# Designing a nanobody against a DUF2844 domain-containing protein

The target is a DUF2844 domain-containing protein from an Acidobacteriota bacterium.

Target sequence: MIQRFQLGLLLLAAMIASAPRASAALGQPVRSVEGDRIMMQGELKIIPGEGFTVHQIATRAGITVKEYVSADGVVFGVSWHGSVFPDLSHLLGSYFAEFQRAAAAQATYRRRHIMVHTQKLVVETGGHMRDLRGRAYLPALLPAGASAAIVE

Starting nanobody, numbered sequentially along the chain: QVQLQESGGGLVQAGDSLRLSCAASGRTSSIYAMGWFRQAPGKEREFVAASDGGTYYADSVKGRFTISRNNAKNTVYLQMNSLKPEDTAVYYCVAEVATLDSSGNIIRITEYWGQGTQVTVSS

Modelled complex:
């Protein structure tokens, strides 16, 4: 009796503690963008698009991150460009593990140019030293009538 | 933790060839990529070439420059053919040390820069 209540309470507490409020996450509500801005110590600019908005975070570390938000208020895509490598664990959120598994099947010495395409997730990385770029998006969440090309 | 030493710079005439070398020392087993940047007087540092398993070149040097790498010697080379006055710059070697997660994905890159070697191409 007491053992089960303690396990249940610990699991709930662990789930709450392991679900960070500020984590930028593909597939998460638009309110997560402010958490990303704070974590990246960046300046946020909101740019309107056709059926979506672009939440651009320009960081002092020399990377620009764009978070693409649907009319329903969900982050369906992210893109980045800059002189430093972004923290993909934060940008991809809950999809990071799926990216890790798919990317691990590729040759390790070519990891700068990765193309991951799973049922739910597309991630493309590229560029070169000090001019790094990439994007990720959830095809199922793209705005109606939009192509993936809008995530740039 | 990683030190880079460039060599092979100098004064040459337009049309000449030159080969730059960059030897890495220190904790070299974790070097993921090596490459070259250059900076002309009064200009921003610009990418020239990189090797990370594939090879990549700036448009301005494609077909004239060749990057190669000897991993056993932790050395990268830049063969520069058909040199032009506009190639005049300080050439910097760069090494990227990647921190990998347990699945082999890059989670962090640390960059190390050499001191630079002058290349001057006279007409």
């Amino acid at each position: 009796m007491i053992q089960r209540f303690q396990l249940g309470l610990l699991l709930l507490a662990a789930m709450i503690a392991s679900a960070p409020r500020a984590s930028a996450a593909l597939g998460q509500p638009v309110r997560s963008v402010e958490g990303d801005r704070i974590m990246m110590q960046g300046e946020l600019k909101i740019i309107p698009g056709e059926g979506f908005t672009v939440h651009q975070i320009a960081t002092r570390a020399g990377i620009t991150v764009k978070e693409y938000v649907s009319a329903d208020g969900v982050v369906f895509g992210v893109s980045w460009h800059g002189s430093v490598f972004p923290d993909l664990s934060h940008l991809l959120g809950s999809y990071f593990a799926e990216f890790q598994r798919a990317a691990a099947a590729q040759a390790t010495y070519r990891r700068r140019h990765i193309m991951v395409h799973t049922q739910k997730l597309v991630v493309e990385t590229g560029g070169h030293m000090r001019d790094l770029r990439g994007r990720a998006y959830l095809p199922a969440l793209l705005p109606a009538g939009a192509s993936a090309a809008i995530v740039e | 933790q990683v030190q880079l030493q460039e060599s092979g710079g100098g004064l040459v005439q337009a049309g000449d060839s030159l080969r730059l070398s960059c030897a890495a020392s220190g904790r070299t087993s974790s070097i993921y990529a090596m490459g070259w940047f250059r900076q002309a007087p009064g200009k921003e540092r610009e990418f020239v070439a990189a090797s990370d398993g594939g090879t990549y070149y700036a448009d301005s040097v494609k077909g004239r420059f060749t990057i190669s790498r000897n991993n056993a010697k932790n050395t990268v080379y830049l063969q520069m053919n058909s040199l032009k006055p506009e190639d005049t710059a300080v050439y910097y070697c760069v090494a990227e040390v990647a921190t990998l997660d347990s699945s082999g994905n890059i989670i962090r890159i640390t960059e190390y820069w050499g001191q630079g070697t002058q290349v001057t191409v006279s007409s």

All structures and effects on binding here are computed predictions, perhaps reasonable estimates but never measurements.

## Mutant 1: Glu96Trp

Q: What happens when the binder's Glu96, in CDR3, becomes a tryptophan?

A: Glu96Trp comes out behind the starting design in the prediction. Neither version has a reliable placement on the target, so contacts cannot explain the difference. The starting design remains the running best.

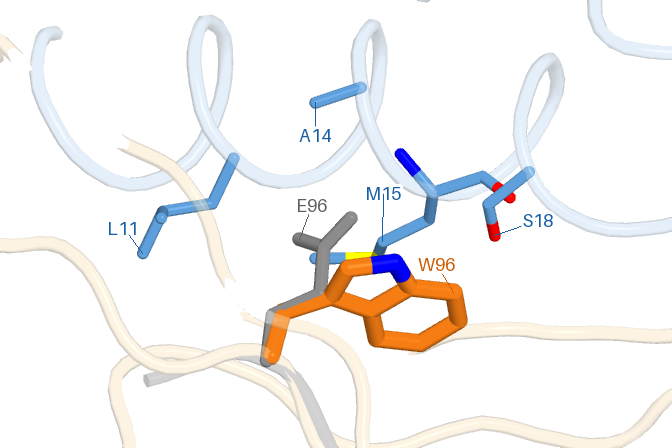
Glu96Trp near target Leu11, Ala14, Met15 and Ser18, with the old binder overlaid on the new pose; the old side chain is gray, the new one orange and target residues blue. Here and below, any dashes link polar atoms that lie close in one sampled model; the text follows the consensus of the predictions, so the two can differ.

## Mutant 2: Gly35Ile

Q: How does a branched side chain fare at the binder's Gly35, in CDR1?

A: With Gly35Ile, predicted binding is reduced, and the change is dropped. Isoleucine needs much more room than glycine, but both poses are too uncertain to show whether that matters.

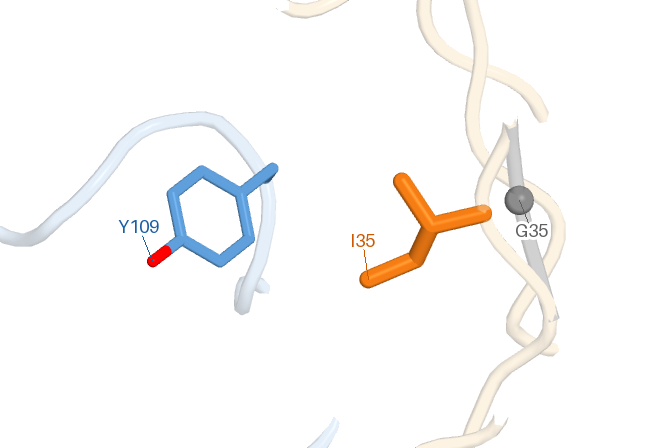
Gly35Ile near target Tyr109, with the old binder overlaid on the new pose.

## Mutant 3: Asp52Leu

Q: What if the binder's Asp52, in CDR2, trades its charge for a hydrophobic group?

A: Asp52Leu makes the modelled interaction weaker. Again there is no trustworthy pose to interpret, and the aspartate stays.

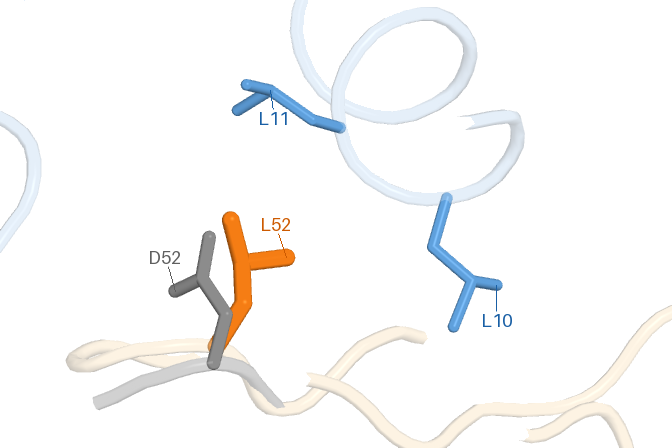
Asp52Leu near target Leu10 and Leu11, with the old binder overlaid on the new pose.

## Mutant 4: Asn105Gln

Q: What does lengthening the binder's Asn105, in CDR3, by one methylene do?

A: Asn105Gln increases predicted affinity and becomes the running best. The previously uncertain nanobody now has an interpretable pose. Gln105 itself only grazes the target's Phe99 and Ala103, so its contacts do little to explain the gain.

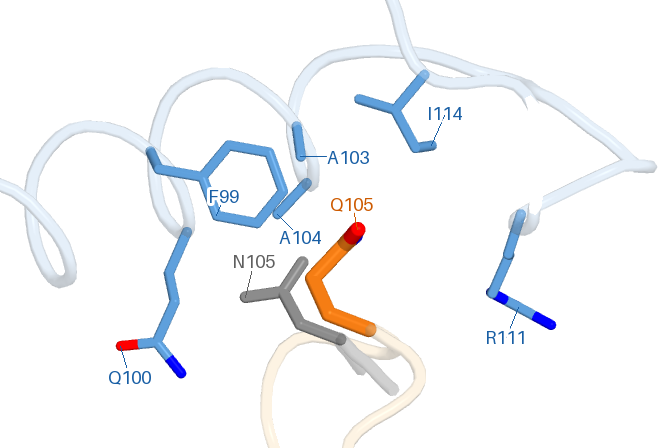
Asn105Gln with target Phe99, Gln100, Ala103, Ala104, Arg111 and Ile114.

## Mutant 5: Glu96Gln

Q: What follows when the binder's Glu96 keeps its shape but becomes neutral?

A: Glu96Gln is predicted to destabilize the complex and is set aside. In the running best, the glutamate forms a salt bridge with target Arg112 and rests against target Met129. With glutamine, the pose becomes uncertain. Since the two side chains are nearly the same size, the charge is probably what counts.

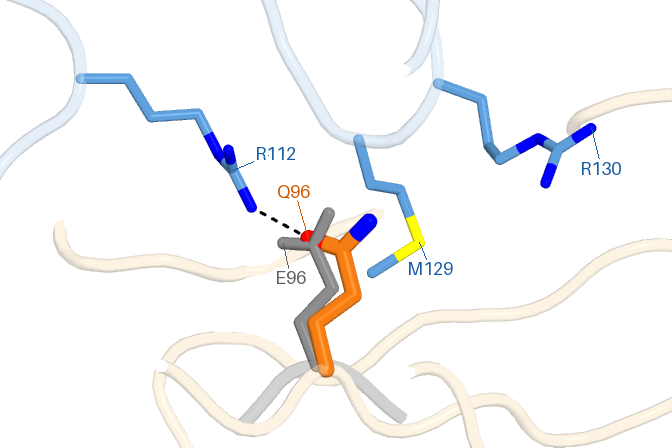
Glu96Gln with target Arg112, Met129 and Arg130.

## Mutant 6: Tyr32Asn

Q: How does a small amide compare with the binder's Tyr32, in CDR1?

A: Tyr32Asn leaves predicted binding essentially unchanged, so the running best stands. Tyrosine lies against target Arg112 and hydrogen-bonds to its backbone, whereas asparagine only brushes target Arg111 and Arg112. The tyrosine's contacts apparently contribute little overall.

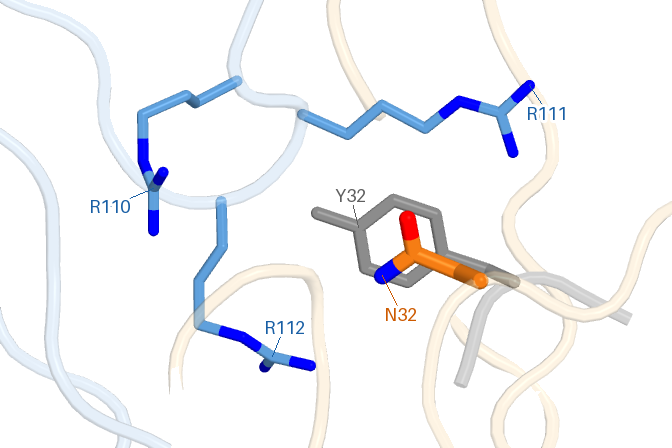
Tyr32Asn with target Arg110, Arg111 and Arg112.

## Mutant 7: Tyr56His

Q: What happens with a smaller ring at the binder's Tyr56, in CDR2?

A: Tyr56His comes out about level in the prediction and is not adopted. Tyrosine hydrogen-bonds to target Arg110 and packs against target His113 and His128. Histidine keeps only the His128 contact, which suggests that the other two are dispensable.

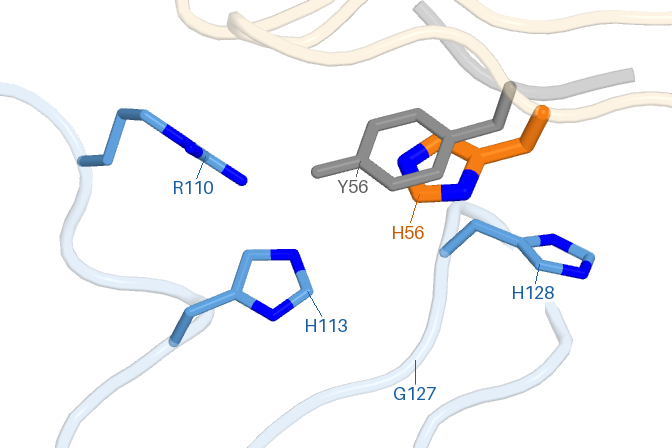
Tyr56His with target Arg110, His113, Gly127 and His128.

## Mutant 8: Ala50Val

Q: What is the effect of two more methyl groups on the binder's Ala50, in CDR2?

A: Predicted affinity decreases with Ala50Val, so alanine stays. Alanine already touches target Met129, and with valine the nanobody no longer has a dependable pose. The space beside the methionine may be too tight for a branched side chain.

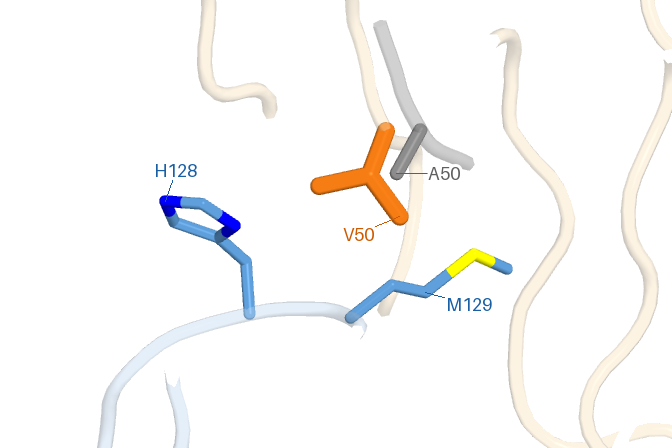
Ala50Val with target His128 and Met129.

## Mutant 9: Tyr32Asp

Q: What does an acidic side chain do in place of the binder's Tyr32?

A: Tyr32Asp makes the modelled interaction much stronger and joins Asn105Gln in the running best. The tyrosine's packing and backbone hydrogen bond at target Arg112 give way to salt bridges with both Arg111 and Arg112 of the target. Meanwhile, binder Asp52 switches from a salt bridge with Arg112 to packing against it.

The similarly shaped asparagine made no real difference here, so the gain most likely comes from placing a negative charge beside this arginine-rich loop.

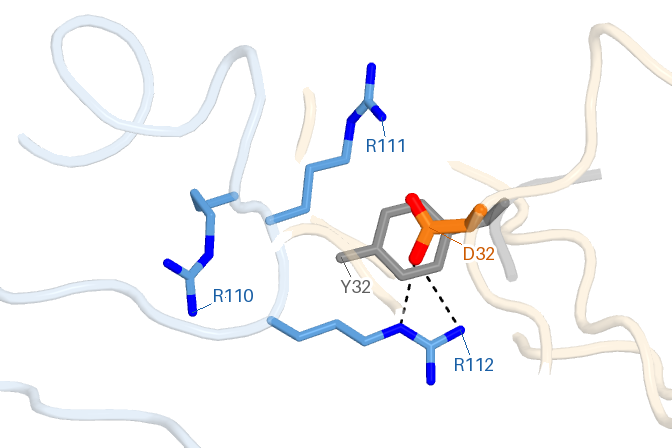
Tyr32Asp with target Arg110, Arg111 and Arg112.

## Mutant 10: Tyr56Gln

Q: How does a flexible amide fare in place of the binder's Tyr56?

A: Predicted binding is improved by Tyr56Gln, which is carried forward in the running best. At this stage tyrosine hydrogen-bonds to target Arg110 and His113. Glutamine gives up the first bond but keeps the second, along with the packing against target His113 and His128.

Elsewhere, the backbone of binder Gly53 picks up a hydrogen bond to Arg110, binder Asp52 settles against His113, and binder Phe47 meets target Met129. Binder Ser103 loses its hydrogen bond to target Gln100. Removing the ring may let CDR2 and its neighbours fit more closely.

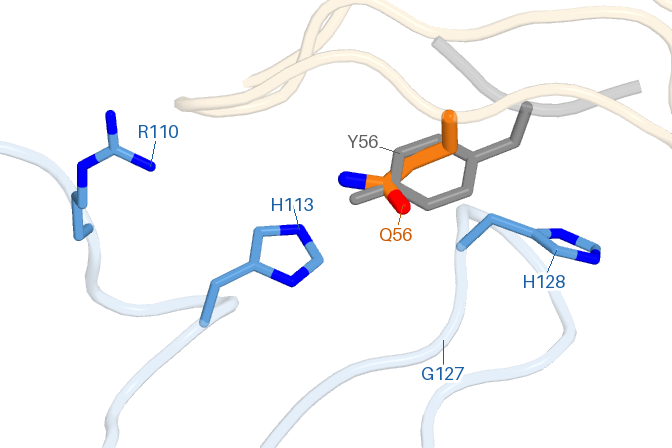
Tyr56Gln with target Arg110, His113, Gly127 and His128.

## Mutant 11: Gln56Thr

Q: What if the binder's Gln56 is shortened to threonine?

A: With Gln56Thr, predicted affinity is about the same, and the running best keeps glutamine. Threonine touches target His128 but loses both the hydrogen bond and the packing with target His113. Binder Phe47 also leaves target Met129. Glutamine's advantage over tyrosine may therefore owe more to its slimness than to these contacts.

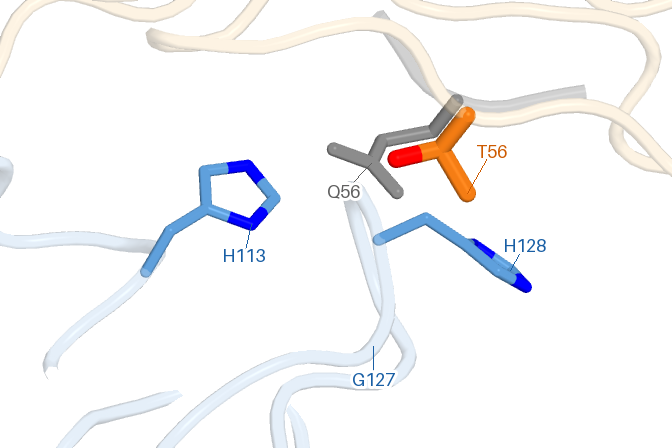
Gln56Thr with target His113, Gly127 and His128.

## Mutant 12: Asp52Ala

Q: What happens when the binder's Asp52 is trimmed to a methyl group?

A: Asp52Ala comes out far behind in the prediction and is discarded. Aspartate packs against target Arg112 and His113 and hydrogen-bonds to the latter, while alanine hardly reaches Arg112.

Binder Gly53 and Gln105 lose their hydrogen bonds to target Arg110 and the target Leu88 backbone, respectively, and binder Phe47 parts from target Met129. New contacts from binder Glu96 and Ser103 do not compensate. Asp52 seems to help position much of the interface.

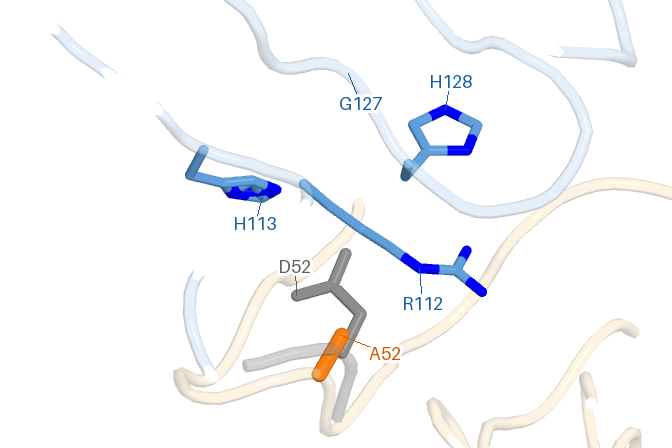
Asp52Ala with target Arg112, His113, Gly127 and His128.

## Mutant 13: Asp52Tyr

Q: How does a large polar aromatic compare with the binder's Asp52?

A: Asp52Tyr is predicted to destabilize the complex greatly, so aspartate stays. Tyrosine reproduces the packing against target Arg112 and His113, and even the hydrogen bond to His113. However, binder Gly53 loses its bond to target Arg110, and binder Gln56 shifts from His113 to the target Gly127 backbone. Matching aspartate's contacts appears insufficient without its charge or compact shape.

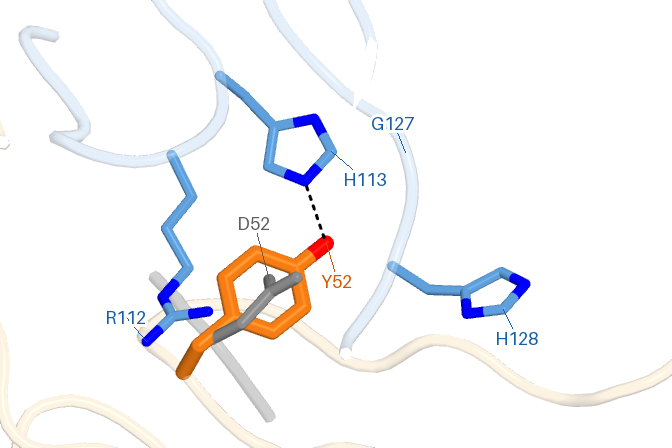
Asp52Tyr with target Arg112, His113, Gly127 and His128.

## Mutant 14: Glu111Asp

Q: What does shortening the binder's Glu111, in CDR3, do if its charge is kept?

A: The modelled interaction gets weaker with Glu111Asp, and the change is not kept. Both acids form a salt bridge with target Arg130, but only glutamate also packs against it. Binder Trp113 loses contact with Arg130 too, as does binder Ile109 with target Phe85. The extra methylene probably allows charge pairing and close packing together.

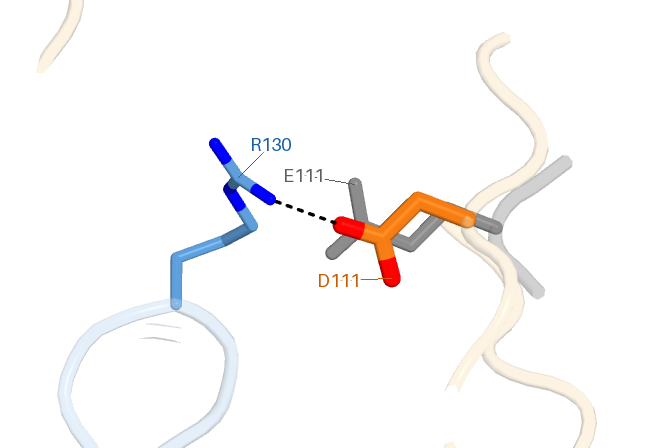
Glu111Asp with target Arg130.

## Mutant 15: Asp52His

Q: What is the effect of an imidazole ring at the binder's Asp52?

A: Predicted affinity decreases sharply with Asp52His, leaving the running best in place. Histidine still packs against target Arg112 and His113 but lacks the hydrogen bond to His113. Binder Phe47, Gly53 and Gln105 lose the same contacts as with alanine, although binder Gln56 gains a bond to the target Gly127 backbone. Filling the space again seems no substitute for a carboxylate.

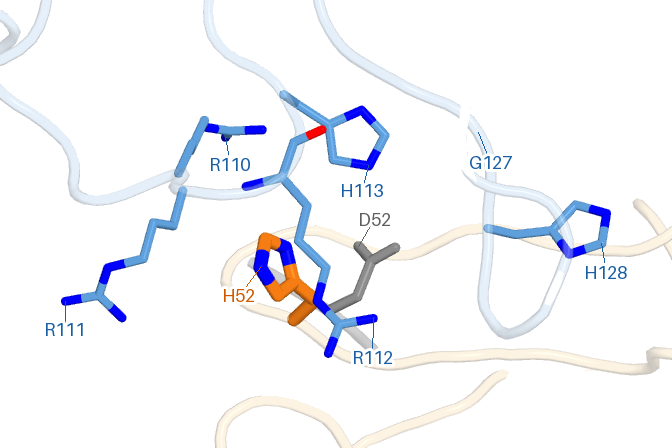
Asp52His with target Arg110, Arg111, Arg112, His113, Gly127 and His128.

## Mutant 16: Gln56His

Q: How does histidine compare with the binder's Gln56?

A: Gln56His reduces predicted binding, so glutamine remains. Like threonine, histidine keeps target His128 and loses target His113. Unlike threonine, it also costs the hydrogen bonds from binder Gly53 to target Arg110 and from binder Gln105 to the target Leu88 backbone, while binder Ser103 regains target Gln100. Histidine earlier matched tyrosine, which supports the idea that rings fit less well here.

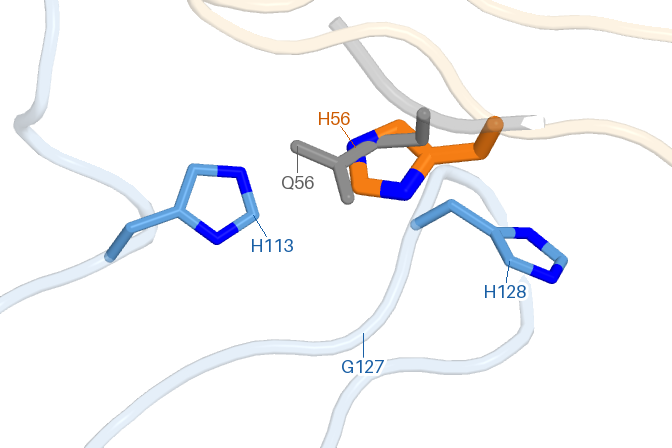
Gln56His with target His113, Gly127 and His128.

## Mutant 17: Glu96Trp

Q: How does tryptophan fare at the binder's Glu96 in the current running best?

A: In this background, Glu96Trp makes the modelled interaction far weaker and is dropped. Glutamate pairs with target Arg112 and lies against target Met129, whereas the tryptophan mutant cannot be placed reliably. As with glutamine, the lost charge is a likely cause, and bulk may add to it.

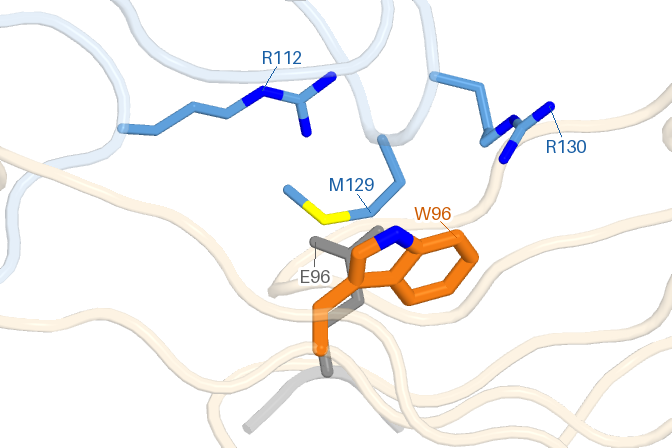
Glu96Trp with target Arg112, Met129 and Arg130.

## Mutant 18: Asp52Asn

Q: What happens when the binder's Asp52 becomes its neutral look-alike?

A: Predicted binding is greatly reduced by Asp52Asn, and aspartate is retained. Asparagine packs against target Arg112 but loses target His113. Binder Gln56 stops packing against His113, binder Phe47 leaves target Met129, and the bond from binder Gly53 to target Arg110 disappears. New contacts with target Gly127 and Gln100 do not make up for this.

Every replacement tried at this position removes the charge and falls behind, whatever its size. The carboxylate probably matters near this basic loop, even without a direct salt bridge in the running best.

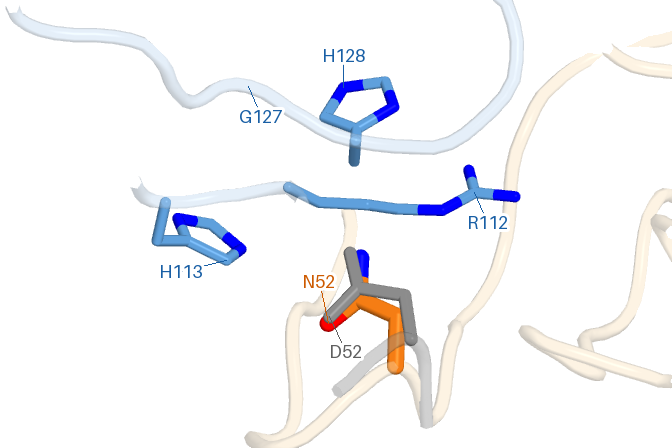
Asp52Asn with target Arg112, His113, Gly127 and His128.

## The resulting design

The best design overall is Tyr32Asp/Tyr56Gln/Asn105Gln. It comes out far ahead of the starting nanobody in the prediction, with a moderately confident interface.

Final sequence: QVQLQESGGGLVQAGDSLRLSCAASGRTSSIDAMGWFRQAPGKEREFVAASDGGTQYADSVKGRFTISRNNAKNTVYLQMNSLKPEDTAVYYCVAEVATLDSSGQIIRITEYWGQGTQVTVSS

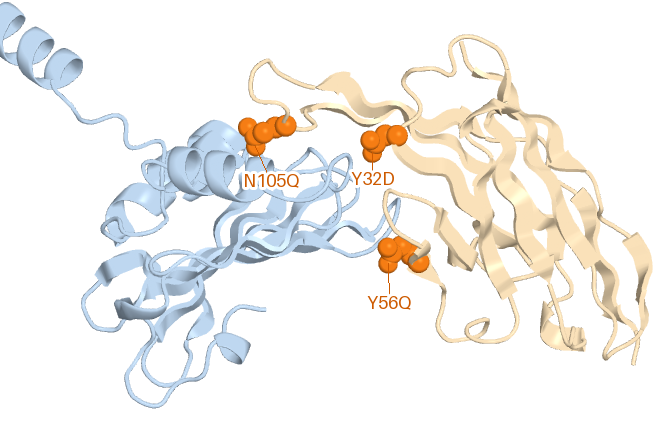
The whole final complex, with the target pale blue, the binder pale orange and the side chains that differ from the start as orange spheres.

## What this target wants from a binder

The predictions favor acidic side chains facing the target's loop from Arg110 to His113. Binder Asp32 pairs with Arg111 and Arg112, Glu96 pairs with Arg112, and Asp52 hydrogen-bonds to His113. Neutral amides match none of these acids. Target Arg130 is better served by glutamate than aspartate at binder position 111.

Around target Met129, the modelled binder offers a hydrophobic surface of Phe37, Phe47, Ala50 and Val94, with alanine preferred to valine at position 50. Beside target His128, binder position 56 suits a polar side chain without a ring, either glutamine or threonine.

Glutamine is favored over asparagine at binder position 105. In the final model it hydrogen-bonds to target Asp87 and the Leu88 backbone, and packs against target Leu88 and Phe96. Binder Ile106 and Ile109 cover target Phe85, though neither is tested by a change.

The predictions argue against neutralizing binder positions 32, 52 or 96, shortening Glu111, adding bulk at Gly35 or Ala50, and placing a ring at position 56.